Side-chain requirements of a minibinder against a bacterial four helix bundle protein

The surface that the binder covered on its target, a bacterial four helix bundle protein, consisted mainly of one face of the C-terminal helix, together with a loop near the N-terminus and the beginning of the helix that follows it. Nonpolar side chains lay among charged ones across this surface, and the 73-residue minibinder set two helices against it. The structures and all effects on binding described here came from computational prediction, and none was measured.

The target sequence was: MTKLTPMSANSDKPFDLEERTAVFGEQVIDFAKEIPKNEVTKPLISQIVRSGTSVGANYVEADDAVSNKEFRNKIATCKKEARETKHWCRMIVRAAPEMREKAKPLWQEAKELHLIFAAIHRSRSE

The starting binder sequence was: VEALIREYLRSTRKFGRLARDQAYAIRLAREDGENEEDRRFLERILERDKRAFADWSREMRAAIAEEARREAQ

Modelled complex:
């Protein structure tokens, strides 16, 4: 019960993927605000904000889907964006190594979300 | 107390669907034999989440029971 905040705390409470992915997007935004800004990191910041917030945006569309095919397509996008967010975490740590400790919980949650969405997508095979 | 019961039932259904989908995908991955590390990691997070849900469920049932007792007074 006394776990520190980051992404591991999300597995403790939101069993609802809509809320979990929304919190993930907020955490990506907070992380991005702390990245030192220079000509190398600026494009990486733009990429991680886009991919990290897109996970939840696409999940909301999946939740509103009217067919299994539409649902699976949106889940596949959630999966792709979560995996891409993992990639941008790695790039940012290379460009700004001081961000390593703050990137770890975000990378962990992105990995978890990627695998969760892959599981959902696979279980809903046509 | 009705609000708590509704939240409890809703969250239980959502977690049940998620856990079922993950368990099914783990079974398929075992049969295909691909990416053993990712499969084991998914198993670990599913087990962690099942434990957390069980703890949350117990606490929620206790809270519902307490609120029901308070309303009966």
């Amino acid at each position: 019960m006394t776990k520190l905040t980051p992404m591991s705390a999300n597995s403790d409470k939101p069993f609802d993927l809509e809320e979990r992915t929304a919190v993930f997007g907020e955490q990506v935004i907070d992380f991005a605000k702390e990245i030192p800004k220079n000509e190398v990191t600026k494009p990486l910041i733009s990429q991680i904000v886009r991919s990290g917030t897109s996970v939840g945006a696409n999940y909301v569309e999946a939740d509103d889907a009217v067919s299994n095919k539409e649902f699976r397509n949106k889940i596949a996008t959630c999966k792709k964006e979560a995996r891409e967010t993992k990639h941008w975490c790695r790039m940012i740590v290379r460009a700004a190594p001081e961000m390593r400790e703050k990137a770890k919980p975000l990378w962990q949650e992105a990995k978890e979300l990627h695998l969760i969405f892959a599981a959902i997508h696979r279980s809903r095979s046509e | 107390v009705e609000a708590l019961i509704r939240e409890y039932l809703r969250s239980t259904r959502k977690f049940g669907r998620l856990a079922r989908d993950q368990a099914y995908a783990i079974r398929l991955a075992r049969e295909d034999g691909e990416n053993e590390e990712d499969r084991r990691f998914l198993e670990r997070i599913l087990e962690r989440d099942k434990r957390a849900f069980a703890d949350w469920s117990r606490e929620m049932r206790a809270a519902i029971a307490e609120e029901a007792r308070r309303e009966a007074q």

Each candidate was made from the current lead, meaning the best design up to that point, and was compared with it. The starting binder was the first lead.

The Phe15→Leu variant was predicted to bind the target far more weakly. In the lead, Phe15 of the binder's first helix rested against a target loop residue that happens to share its name and number, Phe15. With leucine, the binder could not be placed reliably. Leucine is hydrophobic but has no flat aromatic face, so nonpolar character alone seemed insufficient here.

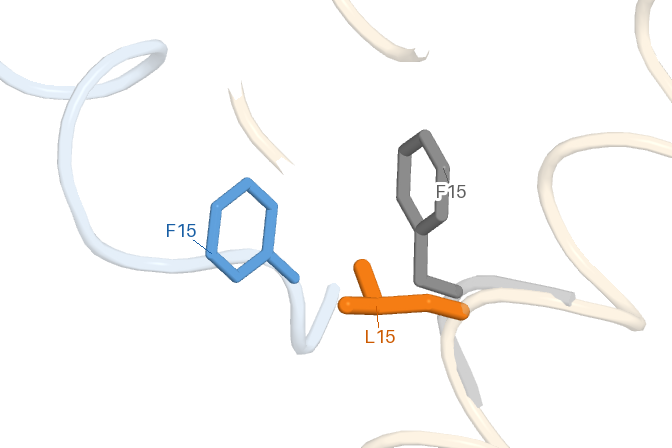
Phe15→Leu is shown beside target Phe15, with the variant laid onto the earlier design's pose, the old side chain in gray, the new one in orange and the target in blue. Only one of the repeated predictions is pictured each time, with dashes for its possible hydrogen bonds; the discussion ignores those that don't recur across predictions.

For Phe53→Asn, the computed verdict was strongly detrimental. Binder Phe53 had met the same target Phe15 from the second helix, and the variant yielded no dependable arrangement of the complex. A small polar amide was probably a poor replacement for a ring that covered a nonpolar side chain.

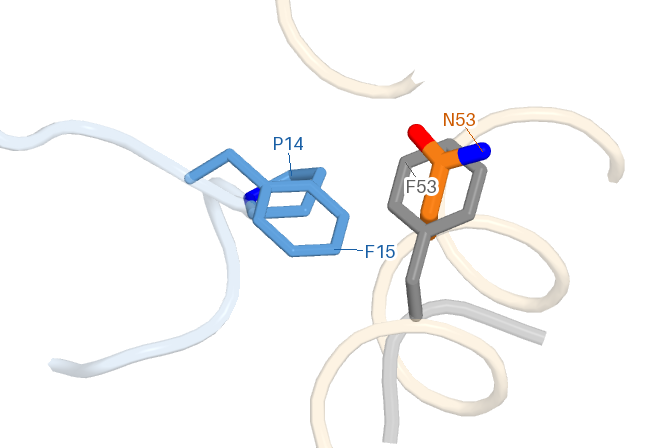
Phe53→Asn is shown with target Pro14 and Phe15.

With Asp21→Gln, predicted binding deteriorated. The aspartate, in the first helix, had lain against target Ile120 and Ser123 and formed a salt bridge with target Arg124. Glutamine is longer and uncharged, so the loss of that ion pair was a plausible cause, although the variant's position was too uncertain for its contacts to be read.

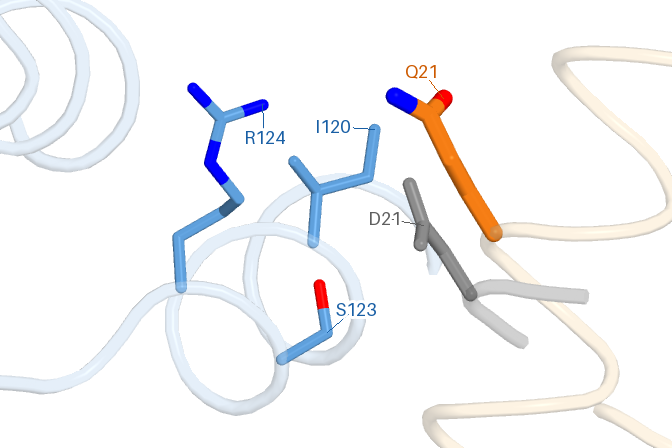
Asp21→Gln is shown with target Ile120, Ser123 and Arg124.

The Tyr24→Asn variant was predicted to bind better and became the current lead. Where the tyrosine of the first helix had leaned on target Ser123, asparagine formed a hydrogen bond to it, suggesting that a compact amide suited this small hydroxyl group. The binder also shifted, bringing its Glu7 into a salt bridge with target Lys13 and its Trp56 against the same lysine. Salt bridges from binder Lys14 to target Asp16 and from binder Glu34 to target Arg122 were lost. The benefit could therefore have come from the repositioning as well as the hydrogen bond.

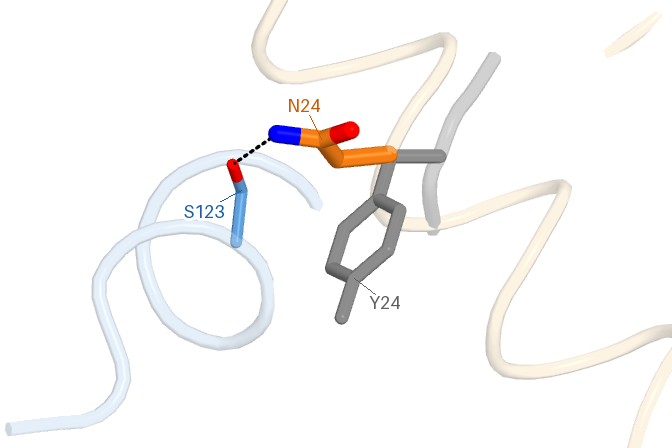
Tyr24→Asn is shown beside target Ser123.

The prediction judged Ala25→Gln highly detrimental. Binder Ala25, in the first helix, had sat against target Ala119, and with glutamine no trustworthy placement emerged. Contact between alanines implies that the helices approach closely, probably leaving too little room for a long polar side chain.

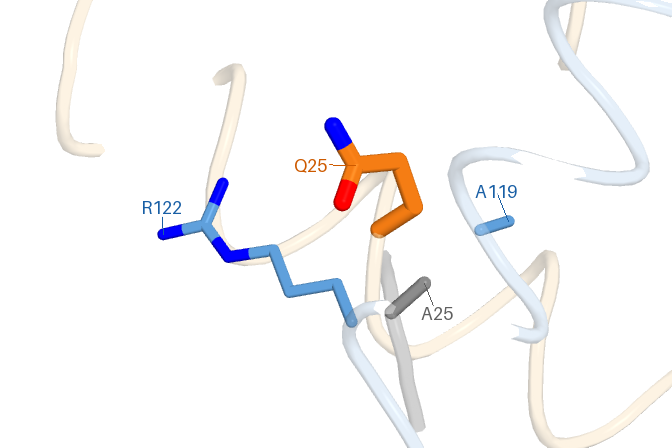
Ala25→Gln is shown with target Ala119 and Arg122.

The result for Phe41→Leu was a large improvement in predicted binding, and this candidate, which retained Asn24, became the current lead. From the second helix, leucine touched the same target residues as phenylalanine had: Lys111, Glu112 and Leu115. Elsewhere, binder Asp49 gained contact with target Phe15. The smaller side chain may have fitted the helical surface more comfortably, but the contacts alone did not explain so large a gain.

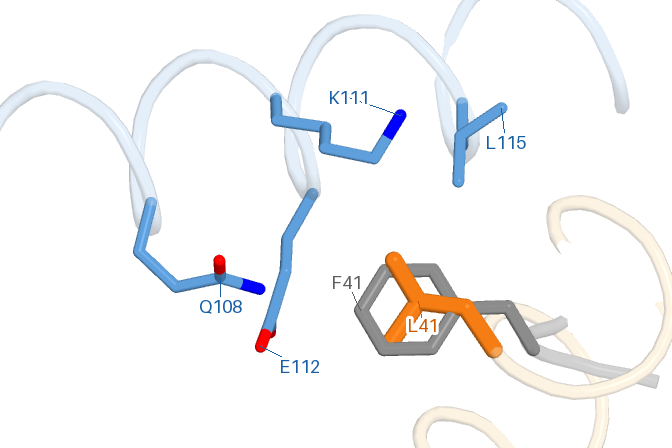
Phe41→Leu is shown with target Gln108, Lys111, Glu112 and Leu115.

The Leu42→Phe variant was expected to bind much worse. This neighbouring leucine had only grazed target Leu115, Ile116 and Ala119, whereas phenylalanine pressed against Leu115 and Ala119. Further along the interface, binder Asp21 lost its packing against target Arg124. The bulkier ring may have gained local contact at the expense of the overall fit.

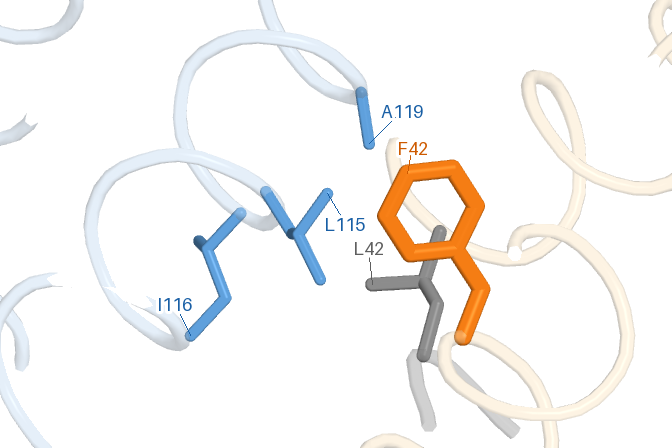
Leu42→Phe is shown with target Leu115, Ile116 and Ala119.

For Arg17→Ile, the computed effect was inconsequential, and the lead was kept. Arg17 of the first helix had placed its positive charge near that of target Arg124, while isoleucine scarcely reached that residue. Removing the apparent repulsion brought no clear benefit, perhaps because flexible arginines can avoid each other or be screened by water.

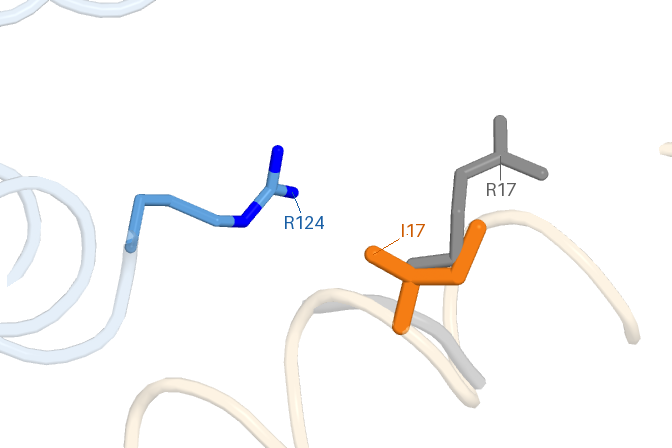
Arg17→Ile is shown beside target Arg124.

With Asp38→Leu, modelled binding deteriorated sharply. Asp38 of the second helix had packed against target Leu115, but leucine made only marginal contact there, and binder Leu41 lost its contact with target Lys111. A nonpolar neighbour was thus no guarantee that a nonpolar substitution would help. The short acidic side chain may have been better matched to a patch that also included a lysine.

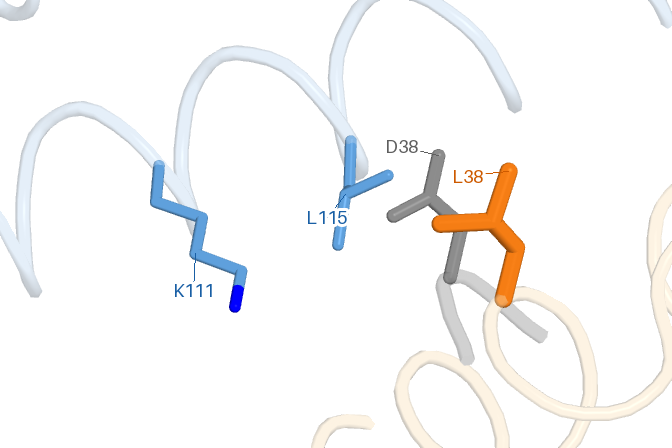
Asp38→Leu is shown with target Lys111 and Leu115.

The Phe53→Val variant was predicted to bind far worse. Valine kept no consistent contact with the target, whereas phenylalanine had rested on target Phe15. The binder moved, its own Phe15 meeting target Asp16, while its Asp21 and Asp49 lost their packing against target Arg124 and Phe15, respectively. Together with the asparagine result, this suggested that position 53 needed the reach and shape of the ring, which neither smaller residue supplied.

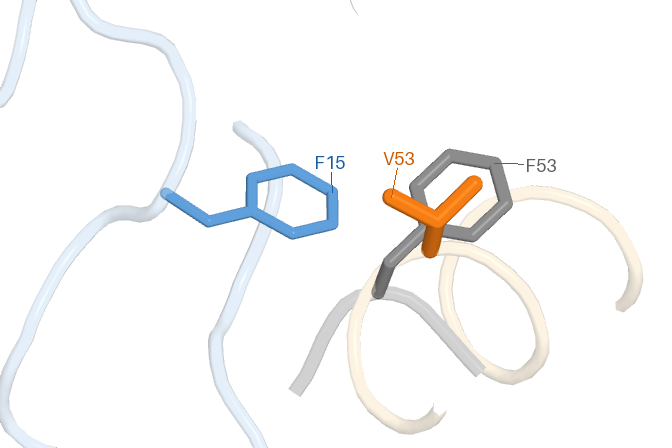
Phe53→Val is shown beside target Phe15.

The prediction rated Lys14→Arg as neutral, and it was not carried forward. In the current lead, Lys14 of the first helix formed salt bridges with target Glu18 and Asp63. Arginine preserved these and also paired with target Asp16. Either cation apparently served this acidic patch, and the added pairing made no evident difference.

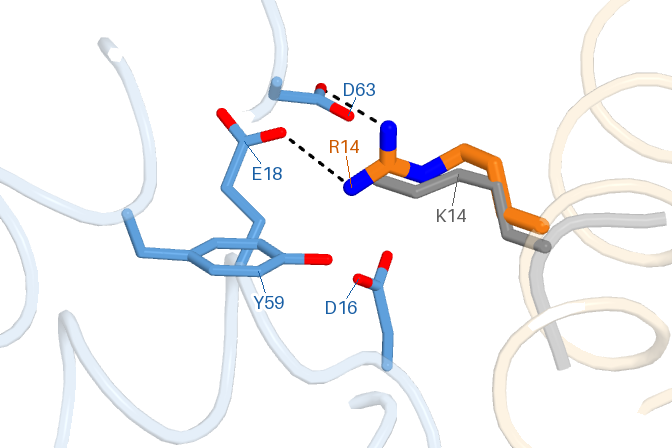
Lys14→Arg is shown with target Asp16, Glu18, Tyr59 and Asp63.

The outcome for Leu28→Lys + Phe53→Arg was a steep decline in predicted binding. In the first helix, Leu28 had lain against target Arg122, whereas lysine hydrogen-bonded to that residue's backbone and to target Ser125. Arg53 still contacted target Phe15, but the binder shifted. Its Glu7 and Ser11 lost their polar links to target Lys13, and its Asn24 lost the hydrogen bond to target Ser123. New contacts from binder Phe15, Glu34 and Ala52 to target Asp16, Arg122 and Phe15, respectively, did not compensate. Removal of the ring at position 53 was a plausible cause given the earlier candidates, although neither substitution was tested alone.

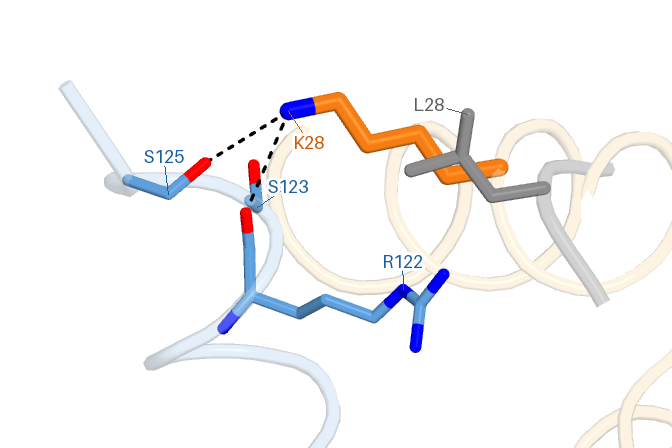
Leu28→Lys is shown with target Arg122, Ser123 and Ser125.

The Asp21→Gly variant was computed to bind much more weakly. In the lead, the aspartate nestled against target Ile120, Ser123 and Arg124, with a hydrogen bond to the serine and a salt bridge to the arginine. Glycine merely brushed target Ala119 and Ser123. The hydrogen bond from binder Asn24 also disappeared, as did the close approach of binder Arg17 to target Arg124. Both replacements at position 21 thus pointed to a need for the carboxylate, and glycine may additionally have loosened the helix.

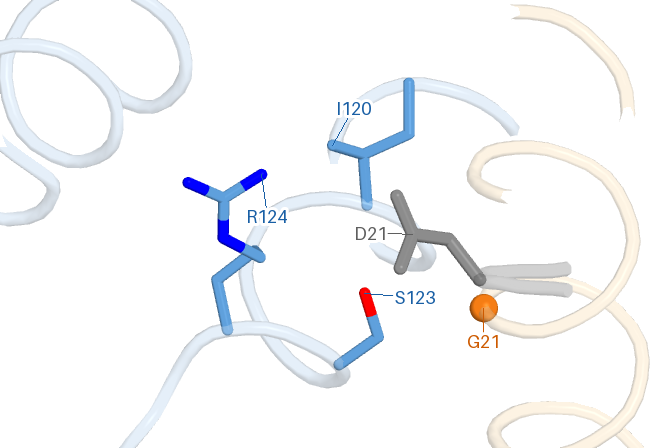
Asp21→Gly is shown with target Ile120, Ser123 and Arg124.

For Phe15→Ser, the predicted verdict was severely detrimental. Serine still touched target Phe15 and made a hydrogen bond to the backbone of target Pro14. Binder Leu18 and Ala19 gained contact with target Phe15, and binder Phe53 with Pro14. However, binder Trp56 left the target ring, and binder Lys14 lost its salt bridge with target Glu18. As with leucine, the likely deficit was the missing aromatic surface.

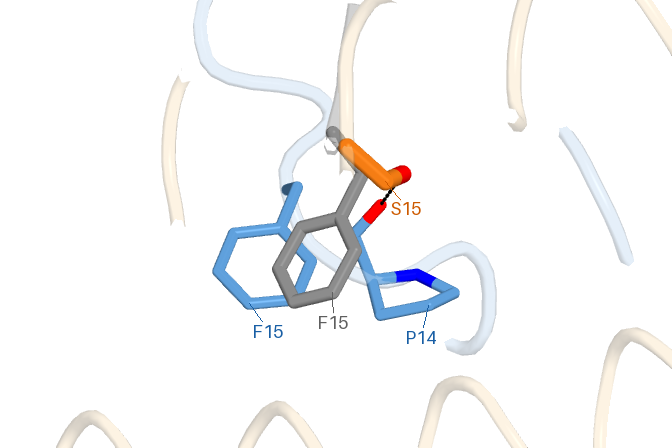
Phe15→Ser is shown with target Pro14 and Phe15.

With Ala63→Leu, predicted binding held steady, and the lead was unchanged. Ala63 of the second helix had no persistent contact with the target, and leucine only just reached target Ala9. The position seemed too peripheral for added hydrophobic bulk to matter.

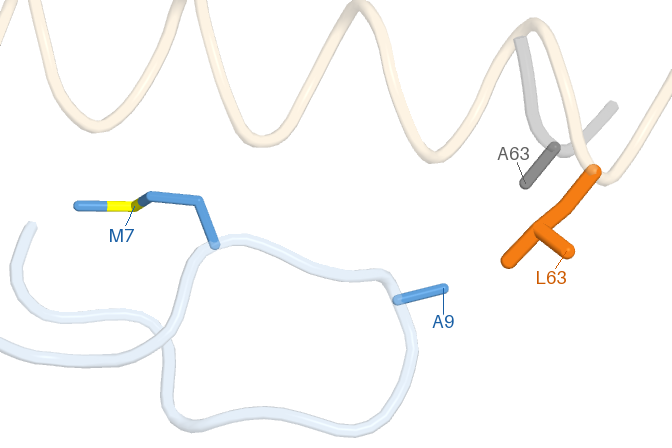
Ala63→Leu is shown with target Met7 and Ala9.

The Phe15→Val + Ala29→Leu variant was predicted to bind far less well. Valine remained against target Phe15, and position 29 of the first helix had only glancing contact with target Arg122 before and after. Elsewhere, binder Glu7 and Ser11 parted from target Lys13, and binder Asp32 lost its salt bridge with target Arg122. The result agreed with a preference for the ring at binder position 15, though a contribution from Leu29 could not be excluded.

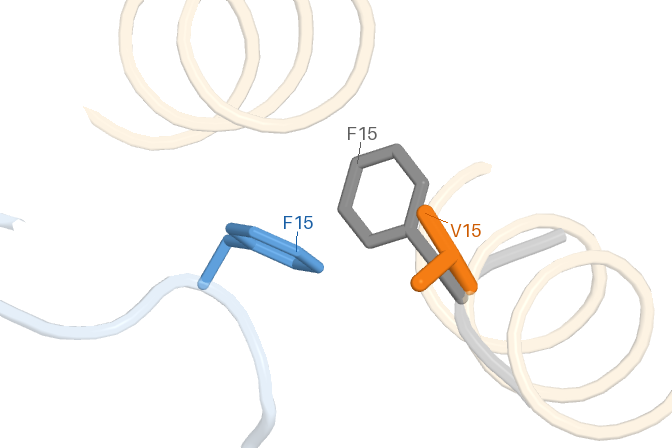
Phe15→Val is shown beside target Phe15.

The modelled effect of Leu18→Lys was inconsequential, so leucine was retained. Leu18 of the first helix had contacted target Leu17 and Ile120, and lysine kept only the contact with Leu17. Meanwhile, binder Lys14 and Glu34 formed salt bridges with target Asp16 and Arg122, respectively, and binder Leu42 settled against target Leu115. The aliphatic stem of lysine may have partly stood in for leucine, with the other contacts making up the difference.

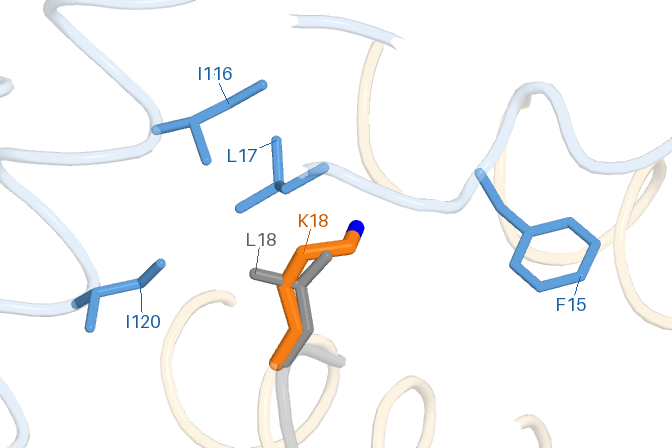
Leu18→Lys is shown with target Phe15, Leu17, Ile116 and Ile120.

With Ala29→Ser + Trp56→Tyr, predicted binding improved, and both substitutions passed into the current lead. Serine, like alanine, hardly touched target Arg122, and tyrosine in the second helix lay against target Lys13 and Phe15 as tryptophan had. Binder Leu18 and Ala52 gained contact with target Phe15, while the links from binder Glu7 and Ser11 to target Lys13, and from binder Lys14 to target Glu18, were lost. The smaller aromatic may have let the binder close more snugly around the target ring, but the gain could not be assigned to either substitution alone.

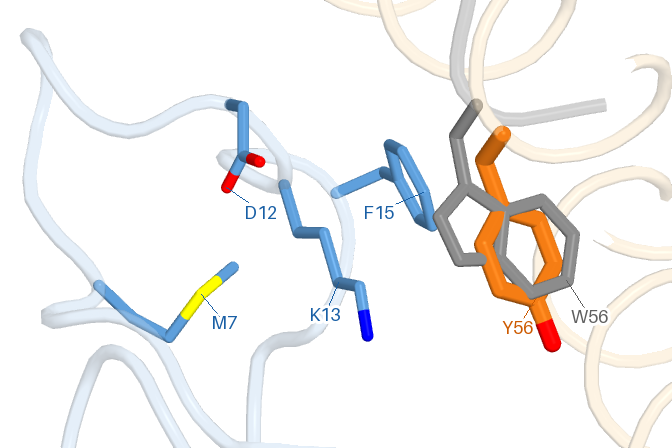
Trp56→Tyr is shown with target Met7, Asp12, Lys13 and Phe15.

This candidate was the best overall, differing from the start by Tyr24→Asn + Ala29→Ser + Phe41→Leu + Trp56→Tyr. It was predicted to bind far better than the starting binder, and its interface was modelled with confidence.

Its sequence was: VEALIREYLRSTRKFGRLARDQANAIRLSREDGENEEDRRLLERILERDKRAFADYSREMRAAIAEEARREAQ

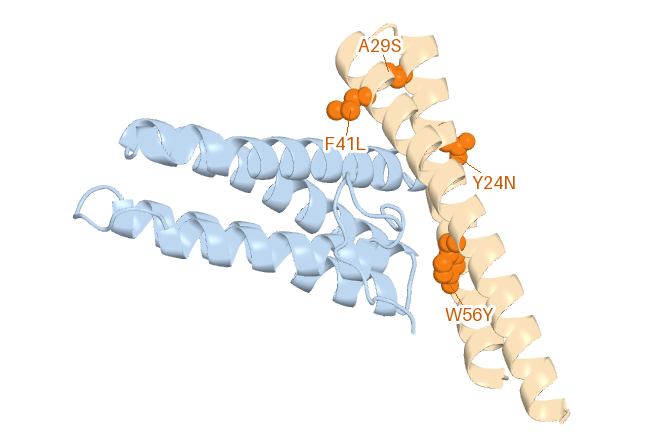
The whole final complex is shown with the target in pale blue, the binder in pale orange and the side chains that differ from the start as orange spheres.

Taken together, the predictions favored a binder that surrounded target Phe15 with aromatic side chains: phenylalanine at binder positions 15 and 53, and tyrosine at 56, which was tested only alongside Ser29. Along the target's C-terminal helix, they favored side chains of modest size. These were aspartate at 21 facing target Ser123 and Arg124, asparagine at 24 hydrogen-bonding to Ser123, and alanine at 25 against target Ala119. In the second helix, they favored aspartate at 38, which in the final design formed a salt bridge with target Lys111, and leucine over phenylalanine at both 41 and 42.

The substitutions to avoid, according to the predictions, were those that removed the ring at binder position 15 or 53, removed the carboxylate at 21 or 38, or added bulk at 25 or 42. Those tried at 14, 17, 18 and 63 made little difference. An additional salt bridge or hydrogen bond did not reliably improve predicted binding, which appeared to depend chiefly on aromatic packing around the target loop and a close, uncrowded fit along the target helix.